Designing a minibinder against S100-A10

The target is S100-A10, a small helical protein known as a partner of annexin A2. Its site is a largely helical surface with hydrophobic residues in the middle and charged ones around the rim.

Target sequence: MVVPSELEKAMEIFLMCFHKYSGDKEYLTKGDLQKLMENEFPEFLKNQNDPLAVDKIMKDLDQCRDGRVNFHSYFSLLAGLTIACNDYYTRHMIPNKK

Starting binder, 91 residues: SLADPEARQLMVQIRSFMFWMRFFAAMRAAAPPGSEEARFADEMLRILRRKIESREARLLEVAPGASPDVRREAEELIRDARELIRRVFGN

The two are predicted to dock like this:
């Protein structure tokens, strides 16, 4: 048995999070997405004033227009956040040197 | 068409950035004015705007060579992205 690296552990958590909410069907419904957002991103949803917020999110992620968010869409969603966060770190967490 | 795969990949990226733009717009709206949370959300919104606009520019270049269905999807997405940006930054 091989002990996973820290990067491999992070990848496992990322993958397992999708399956935690998708279950055996291996896609996220609107209800699954709502639970994922409530549990994994609670700070952002607790102050939503738009009763259609999850519907708008679902519209953006439901590329096949079948009410399903597959793993590819989930991965693409998180990739967008990762890209934006990396840009943020580059601009703000790397100090200017003189 | 060879344009379809690139156009679809650009649209996937734009949709992801739009999702997070809505996400951070909500964070900004909930955060006290002038707070660290508000400043963080504002900066993330500005970053996401740049990411969307750069992909939109490329999408406008490739979409004319794409299939009719992909072209229609691209045009709709670009309109939605511009409306979202206007809403987030226009007030």
């Amino acid at each position: 048995m091989v002990v996973p690296s820290e990067l491999e552990k992070a990848m496992e958590i990322f993958l397992m999070c999708f399956h935690k909410y998708s279950g055996d069907k291996e896609y996220l419904t609107k209800g699954d997405l709502q639970k994922l957002m409530e549990n994994e991103f609670p700070e952002f949803l607790k102050n939503q004033n738009d009763p259609l917020a999850v519907d708008k999110i679902m519209k953006d992620l439901d590329q096949c227009r079948d009410g399903r968010v597959n793993f590819h869409s989930y991965f693409s969603l998180l990739a967008g956040l990762t890209i934006a966060c990396n840009d943020y770190y580059t601009r703000h967490m790397i100090p200017n040197k003189k | 068409s060879l344009a379809d795969p690139e156009a679809r990949q650009l649209m996937v990226q734009i949709r992801s950035f739009m999702f997070w733009m809505r996400f951070f717009a909500a964070m900004r709206a909930a955060a006290p004015p002038g707070s660290e949370e508000a400043r963080f959300a504002d900066e993330m919104l500005r970053i996401l705007r740049r990411k969307i606009e750069s992909r939109e520019a490329r999408l406008l270049e490739v979409a004319p060579g794409a299939s009719p269905d992909v072209r229609r999807e691209a045009e709709e997405l670009i309109r939605d992205a511009r409306e979202l940006i206007r809403r987030v930054f226009g007030n």

The binder's first helix lies against target F41, F44, L77, G80 and L81, and its second against A84, D87 and Y88. All structures and binding effects here are computed, and none is an experimental finding. Each step edits the binder and is compared with the working design, the best so far.

1. Should R22W/E43D go forward into affinity maturation? Prediction: yes, it seems to boost binding. In the first helix, position 22 trades a salt bridge with target D60 for packing against target K56, and binder W20 gains contact with target M37. In the second helix, D43 touches target Y88 and H92 as glutamate did, keeping the hydrogen bond to H92. Both edits enter the working design.

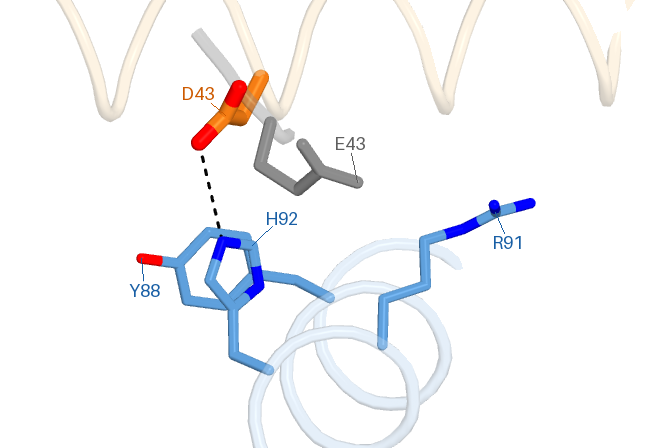
E43D beside target Y88, R91 and H92, with the old side chain gray, the new one orange and target residues blue. Here and below, any dashes link polar atoms that lie close in one sampled model; the description keeps to bonds found in a majority of the models.

2. How should V12F/A30R rank against the working design? Prediction: far below it. Binder V12 only grazes target S76, and A30 rests against target N47. Both first-helix edits add bulk, but the variant has no reliable pose, so the cause is unclear. The pair is dropped.

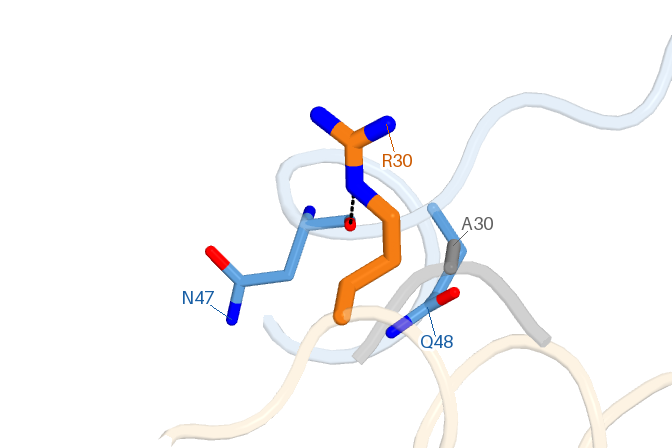
A30R with target N47 and Q48.

3. With D43E, is binding tightened or loosened? Prediction: seemingly neither. Glutamate still lies against target Y88 and H92, though without the hydrogen bond to H92. Since undoing this edit changes so little, R22W probably supplied the gain in step 1. D43 stays.

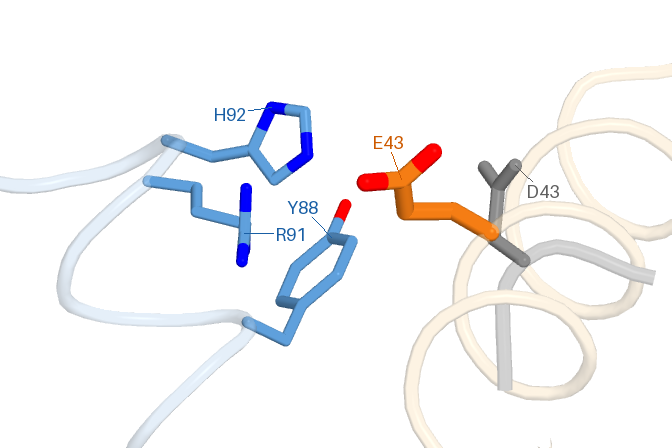
D43E with target Y88, R91 and H92.

4. Will the target be bound less tightly after F17I? Prediction: yes, much less tightly. Binder F17, in the first helix, covers target G80 and I83. Glycine leaves a helix surface exposed, which a flat ring may cover better than branched isoleucine, although the variant gives no dependable pose to check. F17 stays.

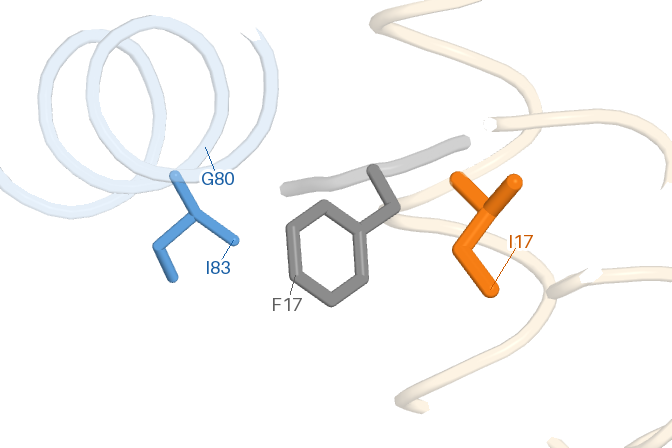
F17I with target G80 and I83.

5. What verdict does F17Y/F19M earn? Prediction: unfavourable, as binding goes down. Y17 keeps target G80 but loses I83, while M19 keeps target I57 and L77 but loses M37. Binder W20 also leaves M37, though W22 gains target Q48. Thinner hydrophobic packing is a plausible cause, and either edit could be responsible. Neither is kept.

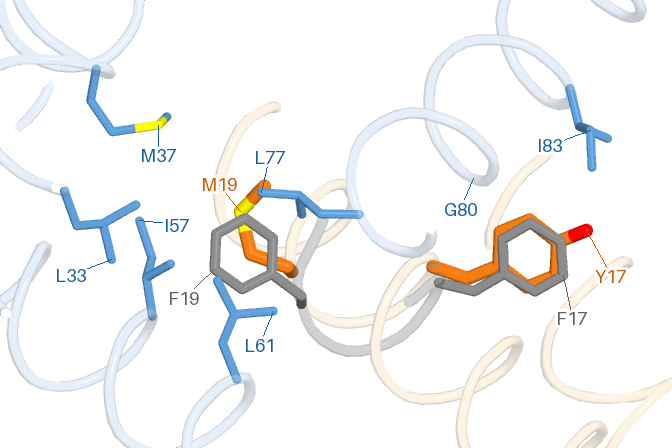
F17Y and F19M with target residues including M37, I57, L77, G80 and I83.

6. Does R15E/F23H belong in affinity maturation? Prediction: no, it seems to undermine binding severely. Binder R15 has no consistent partner, whereas F23, two turns along, sits against target M37 and F44. Histidine may be too polar for that patch, but with an uncertain pose and a simultaneous charge reversal, the cause remains open. Both are discarded.

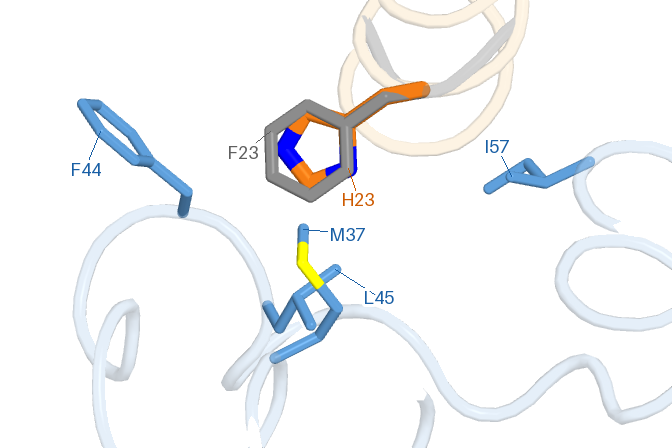
F23H, overlaid on the earlier design's pose, with target M37, F44, L45 and I57.

7. Where does F17K/W22R rank against the working design? Prediction: far below it. The edits replace the ring on target G80 and I83 and the ring on target K56 with flexible, positively charged chains. No trustworthy pose emerges, though the result fits steps 1, 3 and 4, which favor aromatics at both positions. The rings stay.

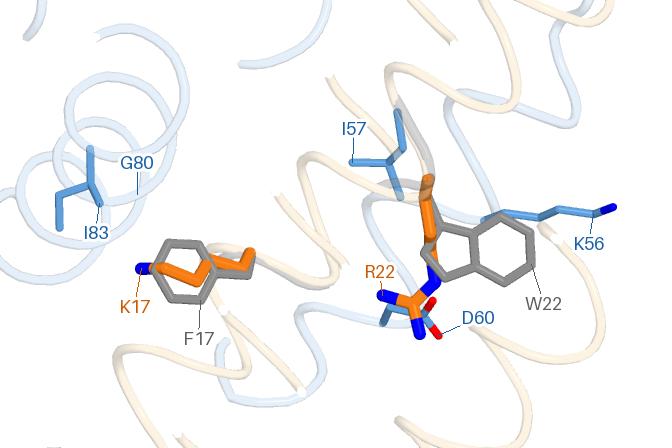
F17K and W22R, overlaid on the earlier design's pose, with target K56, I57, D60, G80 and I83.

8. Does A26T tighten or loosen binding? Prediction: tightened greatly, by the look of it. Alanine, in the first helix, hardly reaches target Q48. Threonine hydrogen-bonds to it and packs against target F44 and N47. Binder F19 and W22 also gain F44, and W22 bonds to Q48, while W20 loses target M37. A small side chain with both a methyl and a hydroxyl seems to suit this boundary between nonpolar and polar surface. A26T joins the working design.

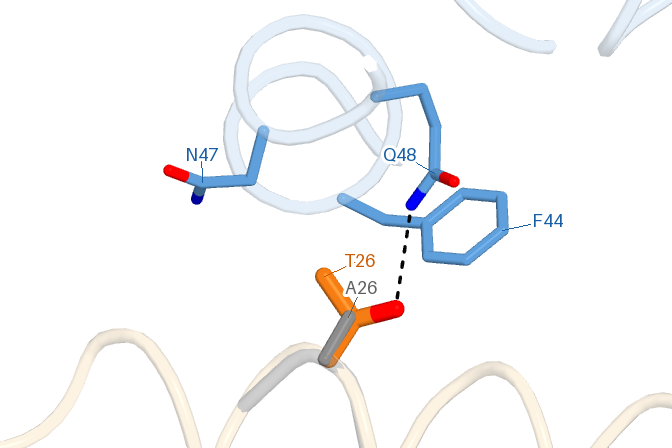
A26T with target F44, N47 and Q48, the old binder overlaid on the new pose.

9. Is the target held less tightly after S16I? Prediction: yes, far less tightly. Binder S16 hydrogen-bonds to the target backbone at S76, L77 and G80, whereas isoleucine only presses against S76 and L77. Binder W20 and F23 gain target M37, but F17 loses I83, F19 loses F44 and W20 loses G80. Serine probably anchors a close approach between helices, and it stays.

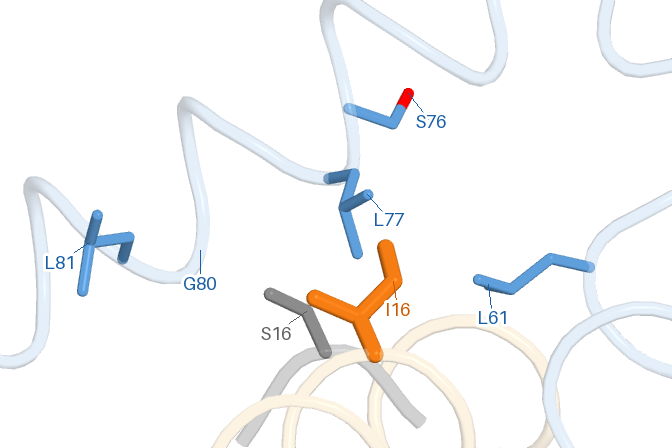
S16I with target S76, L77, G80 and L81.

10. What is the verdict on F19T/T26W? Prediction: strongly unfavourable, with binding far down. T19 retains target I57 and L77 but gives up M37 and F44. W26 touches target F44, Q48 and A53, yet the hydrogen bonds from binder positions 22 and 26 to Q48 both vanish. Lost packing and lost bonds may each contribute, and neither edit is kept.

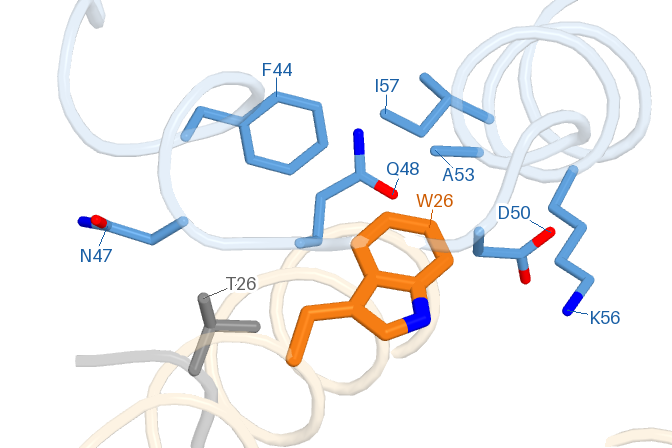
T26W with target residues including F44, N47, Q48 and A53.

11. Should S16M/K51Y advance to affinity maturation? Prediction: no, it seems to weaken binding. M16 touches target S76 and L77 without serine's backbone bonds. In the second helix, Y51 still packs against target I83 and D87, but a hydrogen bond replaces lysine's salt bridge to D87. The first change echoes step 9, though the second may also cost something. Both are dropped.

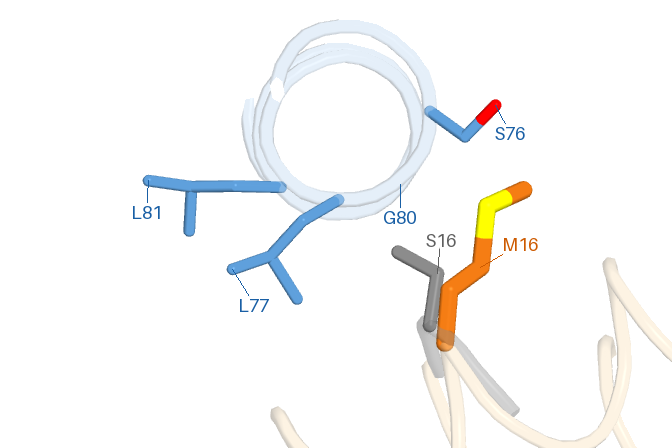
S16M with target S76, L77, G80 and L81.

12. How does M18K/R50E rank against the working design? Prediction: above it. Binder M18 has no regular partner, but K18 forms a salt bridge with target D60, which binder R15 now also touches. In the second helix, R50 sits near the like charge of target R91, and E50 turns that into a salt bridge. Binder W20 loses target G80. Matching the rim's charges likely explains the gain, though the two shares cannot be separated. Both edits join the working design.

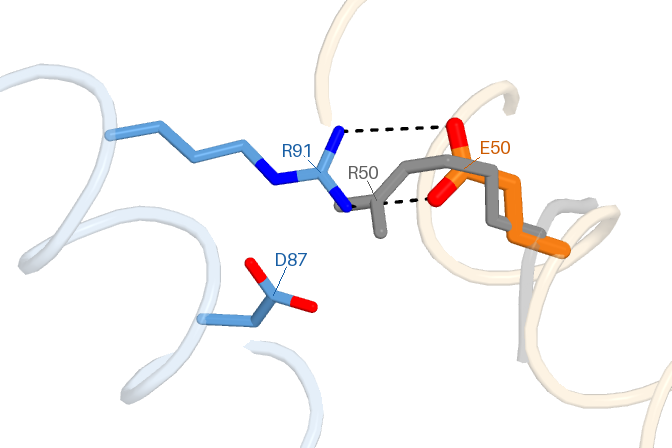
R50E with target D87 and R91.

13. With S16W/A30H, does binding tighten or loosen? Prediction: loosened sharply, it appears. W16 touches target S76, L77 and G80 but makes none of serine's bonds to their backbone. H30 settles against target N47, which binder T26 loses. Position 16 is the likelier culprit, since every replacement there removes those bonds, but H30 is not tested alone. The pair is set aside.

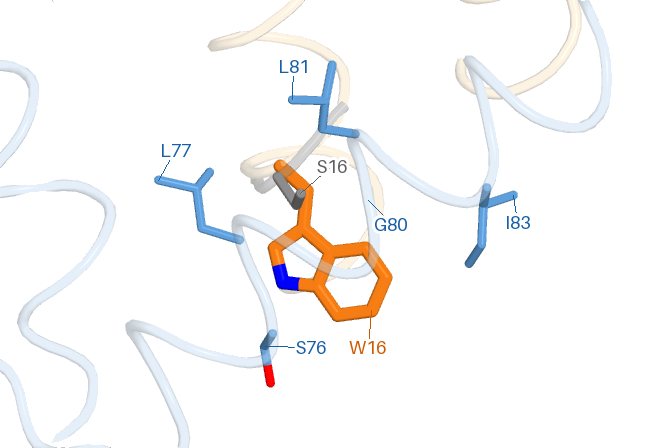
S16W with target S76, L77, G80, L81 and I83.

14. Will K51R leave the target less tightly bound? Prediction: no, about equally tightly. Arginine preserves the salt bridge to target D87 and the packing against I83, while binder W20 regains target G80. Either positive side chain seems to serve, and K51 stays.

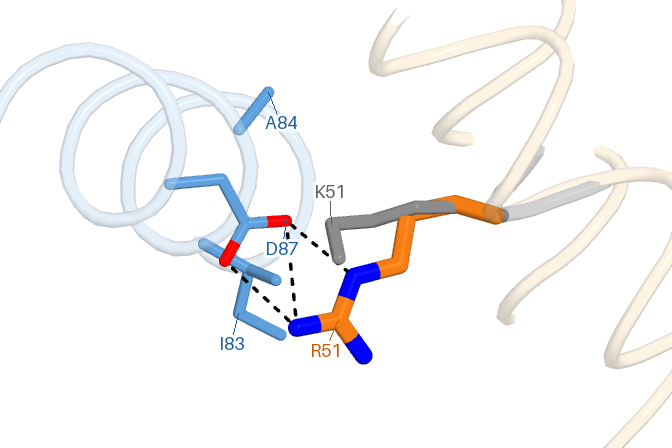
K51R with target I83, A84 and D87.

15. What verdict suits R15N/T26M? Prediction: very unfavourable, as binding falls steeply. N15 scarcely reaches target D60, where arginine rested. M26 holds no lasting contact, forfeiting threonine's hold on target F44, N47 and Q48, and binder W22 loses target Q48 and I57. This plausibly undoes the gain of step 8, though N15 may contribute. Neither is kept.

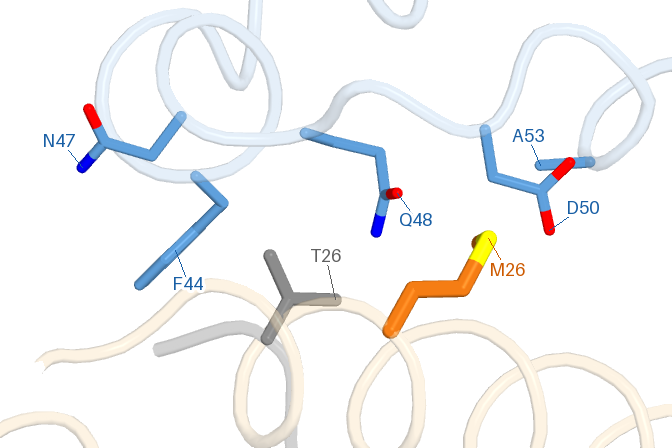
T26M with target F44, N47, Q48, D50 and A53.

16. Should R15F/F23S enter affinity maturation? Prediction: no, it seems to reduce binding. F15 lies against target D60 and Q63, while S23 keeps target F44 but loses F41. Binder W20 and F24 gain F44 as F19 and W22 lose it, and W22's bond to target Q48 breaks. Removing a ring may unsettle this aromatic cluster, but the edits are not separated. Both are dropped.

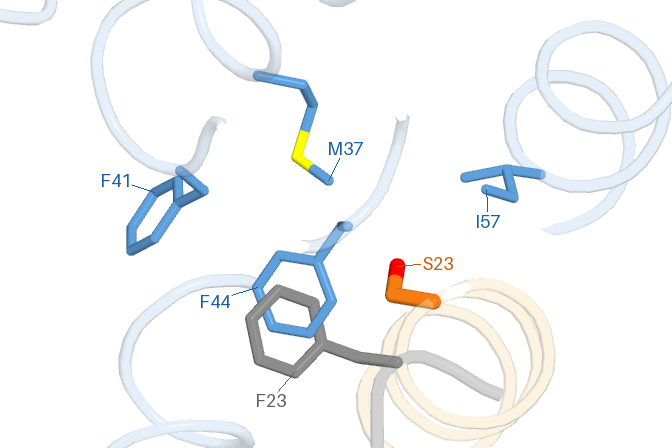
F23S with target M37, F41, F44 and I57.

17. Where does F23H rank against the working design? Prediction: below it. Like serine, histidine keeps target F44 and loses F41, and binder W20 picks up target G80. This single edit suggests that position 23 needs a nonpolar ring spanning both phenylalanines. F23 stays.

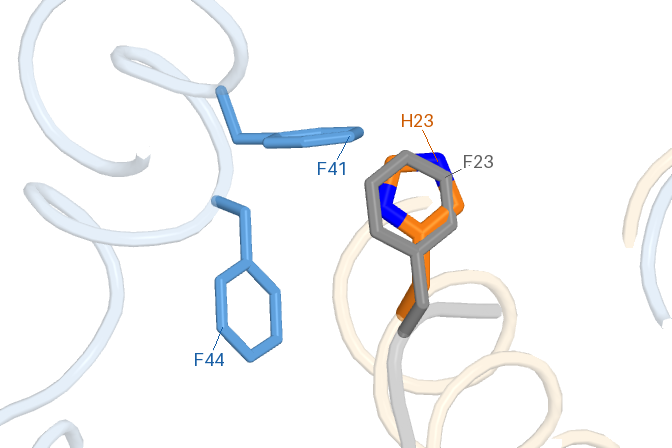
F23H with target F41 and F44.

18. Is binding tightened or loosened by V12T? Prediction: neither, apparently. Binder V12 only brushes target S76, and the similarly sized threonine brushes S76 and Q63. The hydroxyl seems to find little to do at this edge, so V12 stays.

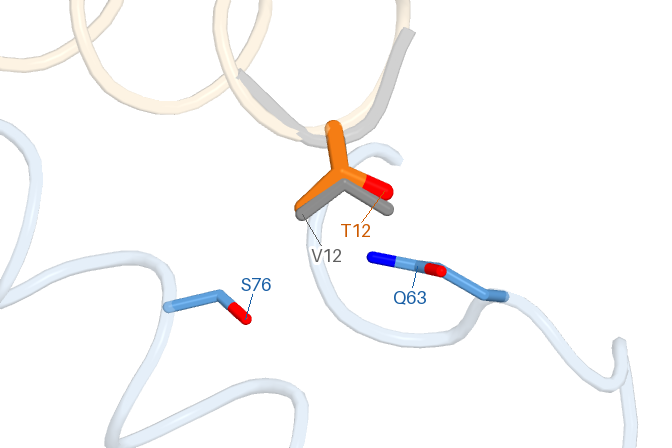
V12T with target Q63 and S76.

The best design is that of step 12, carrying M18K/R22W/A26T/E43D/R50E. It is predicted to bind far better than the start, with a confidently modelled interface.

Final binder: SLADPEARQLMVQIRSFKFWMWFFATMRAAAPPGSEEARFADDMLRILREKIESREARLLEVAPGASPDVRREAEELIRDARELIRRVFGN

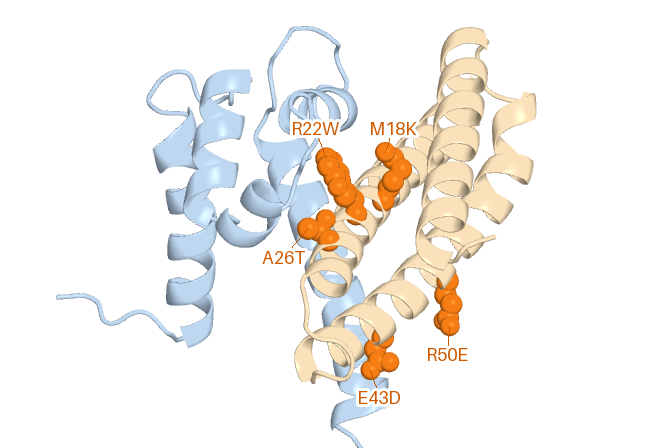
The whole final complex, with the target pale blue, the binder pale orange and side chains that differ from the start as orange spheres.

The predictions favor an aromatic face on the binder's first helix: F17 over target G80 and I83, F19 against M37, F44, I57 and L77, W22 against F44, Q48, A53 and I57, and F23 across F41 and F44. Two small hydroxyl side chains accompany these rings, S16 bonding to the target backbone and T26 to target Q48. Binder W20 and F24 on target L81, and F40, M44, I47 and L48 along target A84 to Y88, extend the hydrophobic contact but are never edited.

At the rim, the predictions favor complementary charge: binder K18 for target D60, E50 for target R91, and lysine or arginine at 51 for target D87. Binder position 43 accepts either acid, and position 12 valine or threonine. They argue against larger side chains in place of binder S16, against trading away the rings at 17 and 23, and, on the weaker evidence of paired edits, against losing F19 or putting bulk at 26.